Student: What is the target, and where is its site?

Tutor: It is a DUF3874 domain-containing protein from Bacteroidaceae, possibly just one domain of it. The site combines two stretches of helix and loop, where acidic residues mingle with hydrophobic ones.

Student: Here is the target sequence: MEEGVEFEVLVLQQYCEQWLPAKEVTDYTVFKTSQQIQDELSEMVDISINDITFNLLKIGFKIAINPEGKPAWMMQRR

And the starting antibody Fv, numbered sequentially along each chain: VH: QVQLQESGPGLVKPSQTLSLTCSFSGFSLSTSGYGVGWIRQPSGKGLEWLAHIFSLDKTFYNPSLKSRLTISKDTSKNQVSLKITSVTAADTAVYFCARGRRKTRPFDSWGQGTLVTVSS VL: DIQMTQSTSSLSASVGDRVTITCRASQSVSKKLNWYQQKPGKAVKLLIYWISNLYSGVPSRFSGSGSGTDYTLTISSLQQEDFATYFCQQIRYVPYTFGQGTKLEIK

Computed backbone of the complex, before any changes:
Amino acid sequence: MEEGVEFEVLVLQQYCEQWLPAKEVTDYTVFKTSQQIQDELSEMVDISINDITFNLLKIGFKIAINPEGKPAWMMQRR
Amino acid sequence: QVQLQESGPGLVKPSQTLSLTCSFSGFSLSTSGYGVGWIRQPSGKGLEWLAHIFSLDKTFYNPSLKSRLTISKDTSKNQVSLKITSVTAADTAVYFCARGRRKTRPFDSWGQGTLVTVSS
Amino acid sequence: DIQMTQSTSSLSASVGDRVTITCRASQSVSKKLNWYQQKPGKAVKLLIYWISNLYSGVPSRFSGSGSGTDYTLTISSLQQEDFATYFCQQIRYVPYTFGQGTKLEIK
Repeated sequence: MEEGVEFEVLVLQQYCEQWLPAKEVTDYTVFKTSQQIQDELSEMVDISINDITFNLLKIGFKIAINPEGKPAWMMQRR
Repeated sequence: QVQLQESGPGLVKPSQTLSLTCSFSGFSLSTSGYGVGWIRQPSGKGLEWLAHIFSLDKTFYNPSLKSRLTISKDTSKNQVSLKITSVTAADTAVYFCARGRRKTRPFDSWGQGTLVTVSS
Repeated sequence: DIQMTQSTSSLSASVGDRVTITCRASQSVSKKLNWYQQKPGKAVKLLIYWISNLYSGVPSRFSGSGSGTDYTLTISSLQQEDFATYFCQQIRYVPYTFGQGTKLEIK
């Protein structure tokens, strides 16, 4: 019996292909909150904040406090 | 009224590339929440999902066929195209395009299908 | 790939009958299961999305249920126009997969 890839995870993985994980804040760091990511993906899938968090951590993304004072993923555009 | 209509060559020789076009009205791929997919049905067999494209040019393919498939859109013409390379008799089927809606509700509106026969 | 099995390929029934069509998934598809109706020469119609939600314009005699791996489509009082082939589809996993269909015929 073969398990397929969940569609929501596949969509999130494709989204993440345009970004590199950042370990430190630099001039090139782009901040995305989990809510922002959910909203950007919502035309294709309804993916939970928990699933976004789990998969981004698994890929290697890190959270920091953004300029608005909120927790956000540190990213750098490829 | 949402309408989709497939068009294709009818007959294709083995090893050639099959090109299909889905023309639709009543919605647009410039609007978030919509996508268009392709499904085929060989004679006397079940339905097989092929590919899907969304308004942001995000594409998804059936992994078993991915190396041979290309889906694309022309938003200004309300058209979605599918190409299948290196066809064989196994690609003979009725081909459908269908609309998918936001939050994974494919497929709520279908075309009537177009028969493609792969034959020498 | 997730196999969707409709164990009955053909089912005979009379107008007015209560009809149940079953679909089994090779693993749980949770809420991501749809039902379709296909008639010769006509566009395929969505009946039920996400197990039990009736699509707009579909008569209330159609209903869906199920959980885990086992799902059913029920027609509470069969009408003449309901003789068709019915397919289930899972949309949780890629590739999306369909059952092979159940043809509902006049007894």

Tutor: Every structure and binding outcome we discuss is a computational prediction, with no assay behind it.

Student: The first trial is heavy F60R, in CDR-H2, where Phe60 rests against target Phe7, Leu10, Val11 and Gln14. Is predicted binding better afterward, or not?

Tutor: It's worse. The variant cannot be placed reliably, so its contacts are unknown. A charged side chain probably suits this largely hydrophobic helix face poorly.

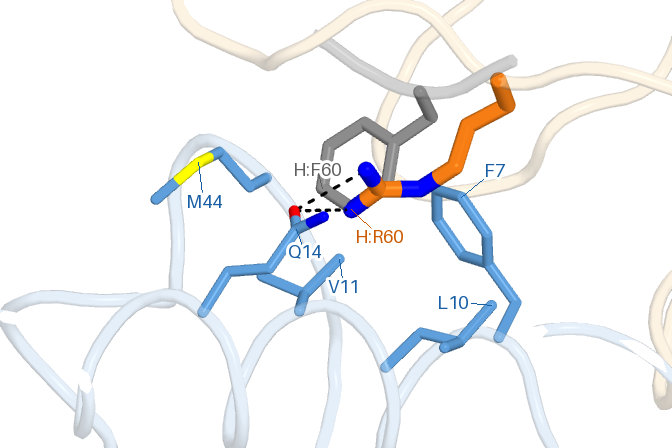
Heavy F60R, with the old side chain gray, the new one orange, and target Phe7, Leu10, Val11, Gln14 and Met44 blue. These views use one predicted model apiece and draw its polar contacts as dashes; the discussion ignores those that don't recur across predictions.

Student: Light Arg92, in CDR-L3, forms a salt bridge with target Glu6 and a backbone hydrogen bond with target Phe7. If the running best acquires R92L, which way would binding move?

Tutor: Probably nowhere; the prediction stays flat, and arginine remains. No dependable pose emerges to explain why the charge seems dispensable.

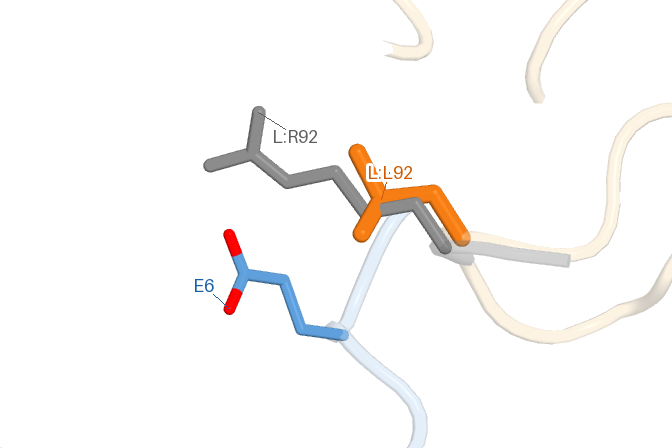
Light R92L beside target Glu6.

Student: Light Val94, in CDR-L3, touches target Phe7 and Leu10 and bonds backbone to backbone with target Val5. Does V94H show enhanced predicted affinity over the running best?

Tutor: Yes, enhanced, and it is carried forward. Histidine keeps the target Val5 and Leu10 contacts, leaves Phe7, reaches Glu2 and adds a backbone hydrogen bond with Gly4. Heavy Arg102 loses its packing against target Glu43. The added hold on the target's N-terminal loop may be what helps here.

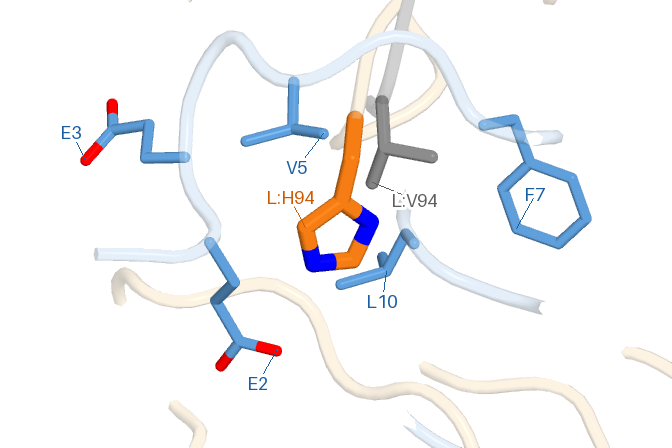
Light V94H among target Glu2, Glu3, Val5, Phe7 and Leu10.

Student: Heavy Gly100 in CDR-H3 and light Ser30 in CDR-L1 make no lasting target contact. Is predicted binding better after heavy G100L/light S30G, or not?

Tutor: Better, yes, and both join the running best. Neither new residue steadily touches the target. Elsewhere, heavy His52 gains contact with target Phe7, and light Asp1 loses a backbone hydrogen bond to target Glu3. An indirect effect on loop shape is plausible, but neither substitution can be credited alone.

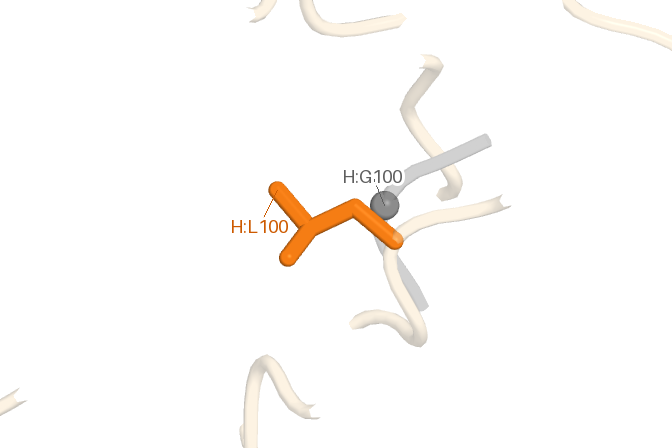
Heavy G100L, with no target residue near enough to draw.

Student: Heavy Gly33, in CDR-H1, grazes target Glu43, while light Tyr93, in CDR-L3, lies against target Glu6. Where would binding move with heavy G33A/light Y93V?

Tutor: Far downward, by prediction, so both are dropped. There is no trustworthy pose. Losing either glycine's flexibility or tyrosine's broad ring could be responsible.

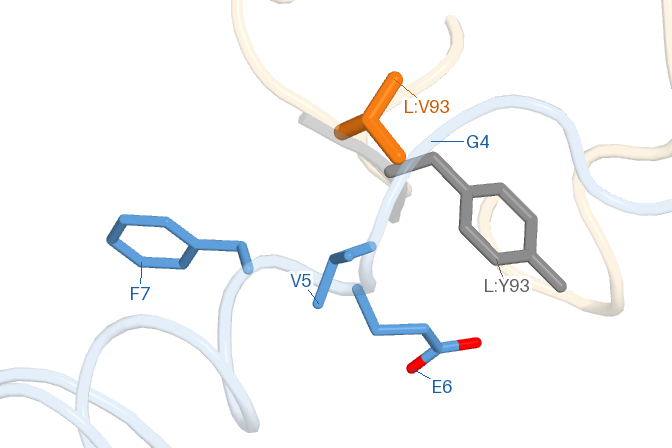
Light Y93V with target Gly4, Val5, Glu6 and Phe7.

Student: Heavy Phe60 covers target Phe7, Leu10, Val11 and Gln14, and heavy Arg102, in CDR-H3, currently touches target Glu43. Does heavy F60H/R102K enhance predicted affinity?

Tutor: No, it is diminished, and the running best stands. Histidine retains target Phe7 and Leu10 and hydrogen-bonds to Gln14, but loses Val11. Lysine only brushes target Glu43 and Met44. Heavy Lys103 gains bonds to target Ser42 and Asp46, while heavy Phe54 leaves target Phe7. A hydrophobic preference at heavy position 60 would fit both this and F60R, though R102K may contribute.

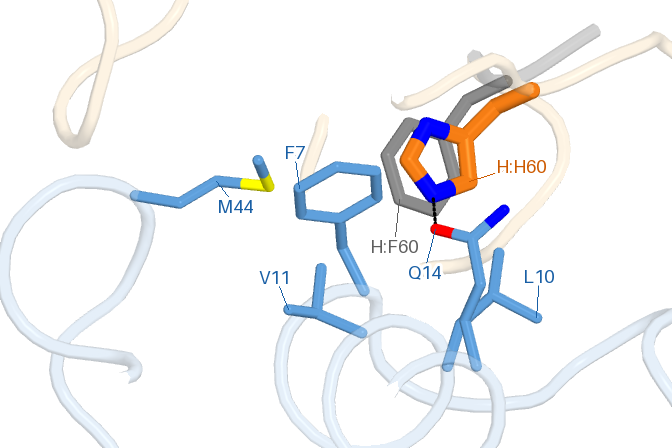
Heavy F60H with target Phe7, Leu10, Val11, Gln14 and Met44.

Student: Light Tyr96, in CDR-L3, sits against target Phe7. Is modelled binding better after Y96F, or not?

Tutor: Not better; about unchanged, so tyrosine stays. Phenylalanine also meets target Phe7, suggesting the hydroxyl adds little. Meanwhile, heavy His52 and Phe54 leave that target residue, and heavy Phe60 and Arg102 reach target Met44.

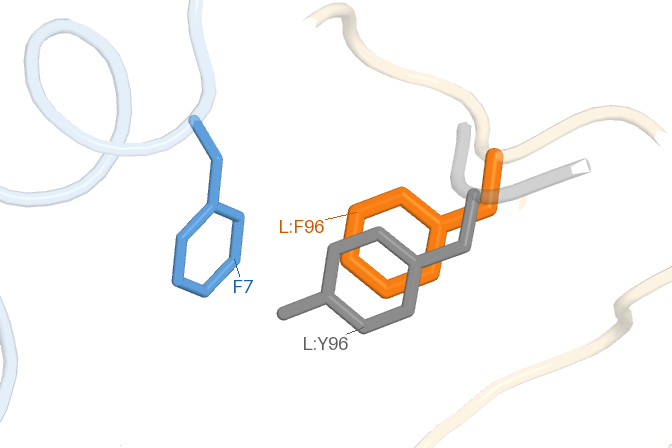
Light Y96F beside target Phe7.

Student: Heavy Gly33 skims target Glu43, and light Lys32, in CDR-L1, forms a salt bridge with target Glu8. Suppose the running best acquires heavy G33Y/light K32R: which way would binding go?

Tutor: It is expected to stay flat, and neither is kept. Arginine preserves the salt bridge, and tyrosine finds no steady partner. Despite some shifting heavy-chain contacts, the conserved charge may explain the tie.

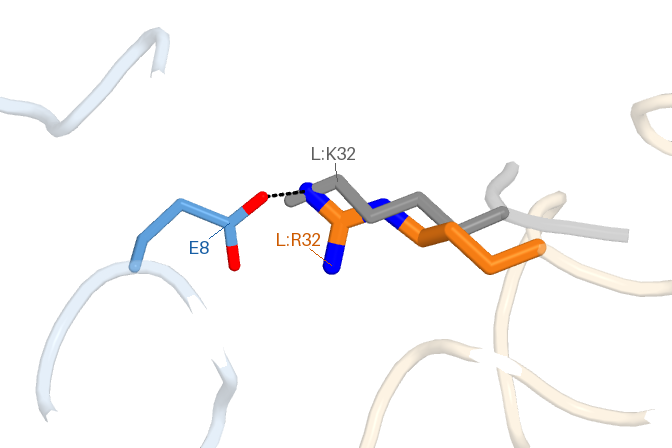
Light K32R beside target Glu8.

Student: Light His94 touches target Glu2 and Leu10, with backbone bonds to target Gly4 and Val5. Does the reversal, H94V, show enhanced predicted affinity over the running best?

Tutor: Yes, enhanced, and valine is carried forward. It regains target Phe7 and keeps Leu10 and Val5, giving up Glu2 and Gly4. Among other shifts, heavy Phe60 and Arg102 reach target Met44, and that arginine bonds to target Glu43's backbone. Histidine is favored without heavy G100L/light S30G and valine with them, so the preference may depend on the surrounding loops. The contacts don't settle it.

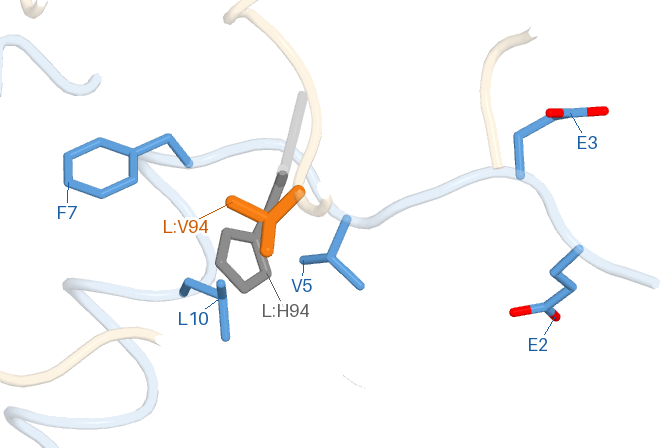
Light H94V among target Glu2, Glu3, Val5, Phe7 and Leu10.

Student: Heavy Thr59, in CDR-H2, hydrogen-bonds through its backbone to target Gln14. Is computed binding better after T59Y, or not?

Tutor: Not better; much the same, so threonine stays. Tyrosine makes the same bond, and its ring adds no contact.

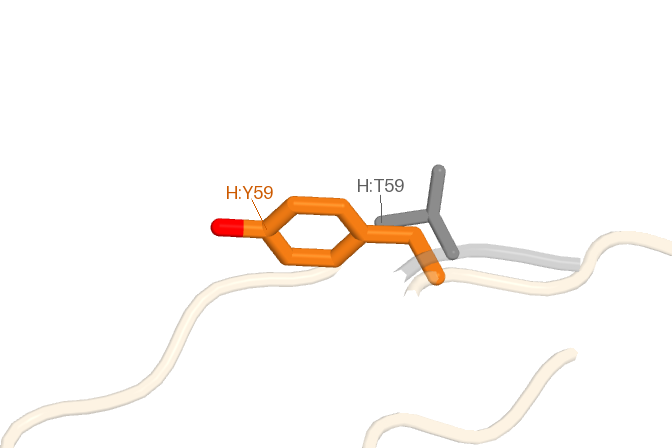
Heavy T59Y, with no target residue within drawing distance.

Student: If that threonine, bonded to target Gln14, instead undergoes heavy T59K, where would binding move?

Tutor: Probably nowhere; the prediction is level, and lysine isn't adopted. The bond survives again, presumably because a backbone interaction depends little on the side chain.

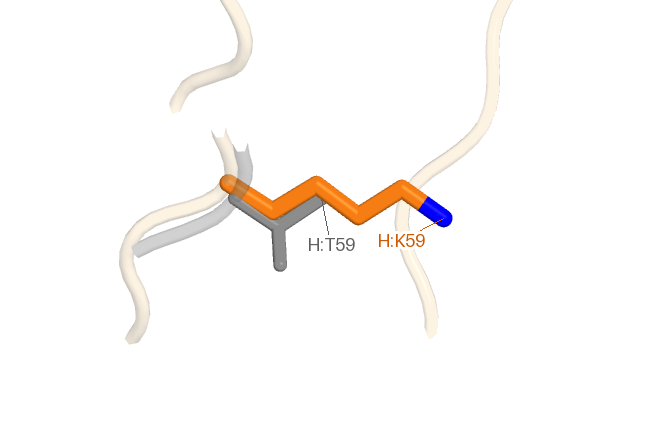
Heavy T59K, with no target residue close enough to show.

Student: Heavy Arg105, in CDR-H3, now leans on target Phe7 and forms a salt bridge with target Glu8. Does R105S show enhanced predicted affinity?

Tutor: No, greatly diminished, so arginine stays. Serine makes no stable target contact, probably being too short and lacking the charge. New contacts elsewhere, including a salt bridge from heavy Lys66 to target Glu2, apparently cannot compensate.

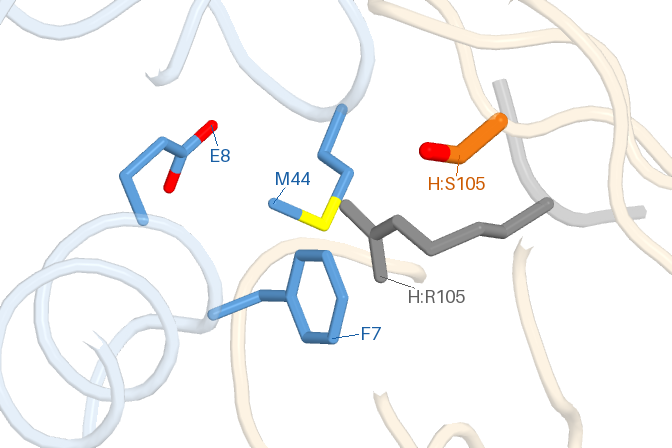
Heavy R105S with target Phe7, Glu8 and Met44.

Student: Light Tyr93 now lies along target Gly4, Val5 and Glu6. Is predicted binding better after Y93F, or not?

Tutor: Not better; essentially unchanged, and tyrosine remains. Phenylalanine covers the same residues, so the ring seems to do the work.

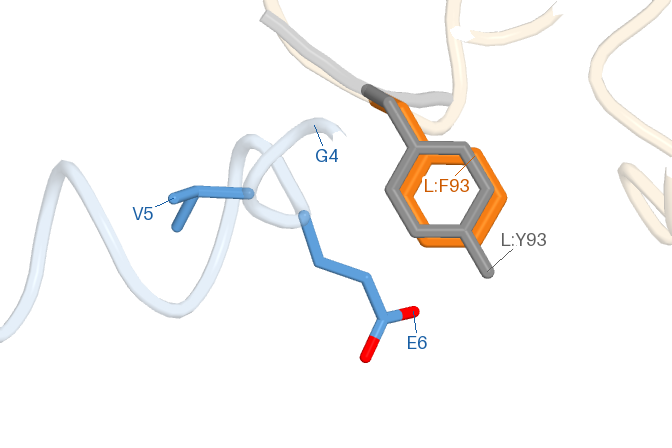
Light Y93F alongside target Gly4, Val5 and Glu6.

Student: Heavy Arg105 engages target Phe7 and Glu8, while light Val94 meets target Val5, Phe7 and Leu10. Were the running best to acquire heavy R105F/light V94R, which way would binding move?

Tutor: Steeply downward, the predictions say, and the pair is discarded. The pose is too uncertain to read. One substitution removes a salt-bridging charge and the other puts a bulky charge beside hydrophobic residues, so either could hurt.

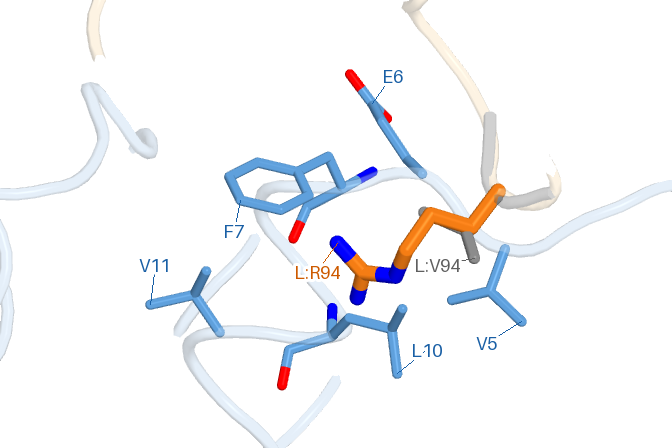
Light V94R, overlaid on the earlier design's pose, with target Val5, Glu6, Phe7, Leu10 and Val11.

Student: Heavy R105Y alone replaces that same partner of target Phe7 and Glu8. Is predicted affinity enhanced over the running best?

Tutor: No, sharply diminished, so arginine is retained. No reliable pose results. Since serine also fares badly, the likely need is a long, positive side chain, which an aromatic ring cannot supply.

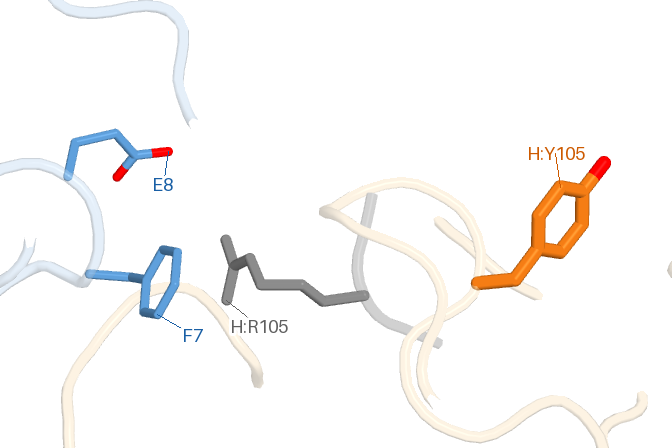
Heavy R105Y, overlaid on the earlier design's pose, with target Phe7 and Glu8.

Student: Which design is best overall?

Tutor: The one carrying just heavy G100L/light S30G, with light position 94 back at valine. It is predicted to bind far better than the start, with moderate confidence in its interface.

Its sequence is: VH: QVQLQESGPGLVKPSQTLSLTCSFSGFSLSTSGYGVGWIRQPSGKGLEWLAHIFSLDKTFYNPSLKSRLTISKDTSKNQVSLKITSVTAADTAVYFCARLRRKTRPFDSWGQGTLVTVSS VL: DIQMTQSTSSLSASVGDRVTITCRASQSVGKKLNWYQQKPGKAVKLLIYWISNLYSGVPSRFSGSGSGTDYTLTISSLQQEDFATYFCQQIRYVPYTFGQGTKLEIK

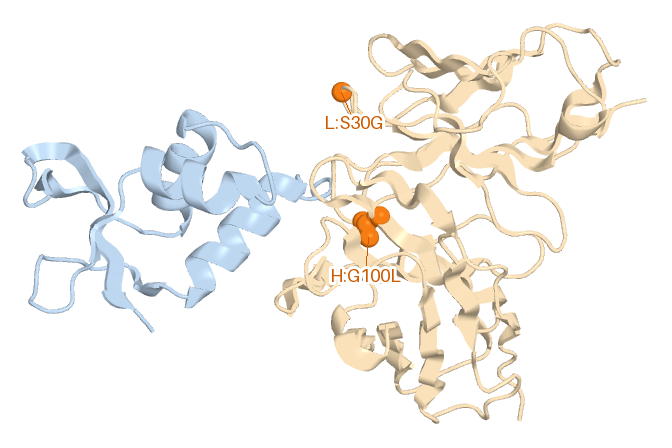
The whole final complex, with the target pale blue, the binder pale orange and side chains differing from the start as orange spheres.

Student: So what does this target want from a binder?

Tutor: The predictions favor hydrophobic packing around target Phe7, bordered by positive charges. Heavy His52 and Phe60, light Val94 and an aromatic ring at light 96 surround that residue. Heavy Arg105 touches it too, and pairs with target Glu8, as does lysine or arginine at light 32. A ring at light 93 lines the target's N-terminal loop, while heavy Phe54, Arg102 and Lys103 cover the stretch around target Met44.

They also favor keeping heavy Leu100 with light Gly30, although neither makes steady contact. Heavy 59 and light 92 tolerate the substitutions tried, without gain. They disfavor polar replacements for heavy Phe60, small or aromatic replacements for heavy Arg105, and the pair heavy G33A/light Y93V.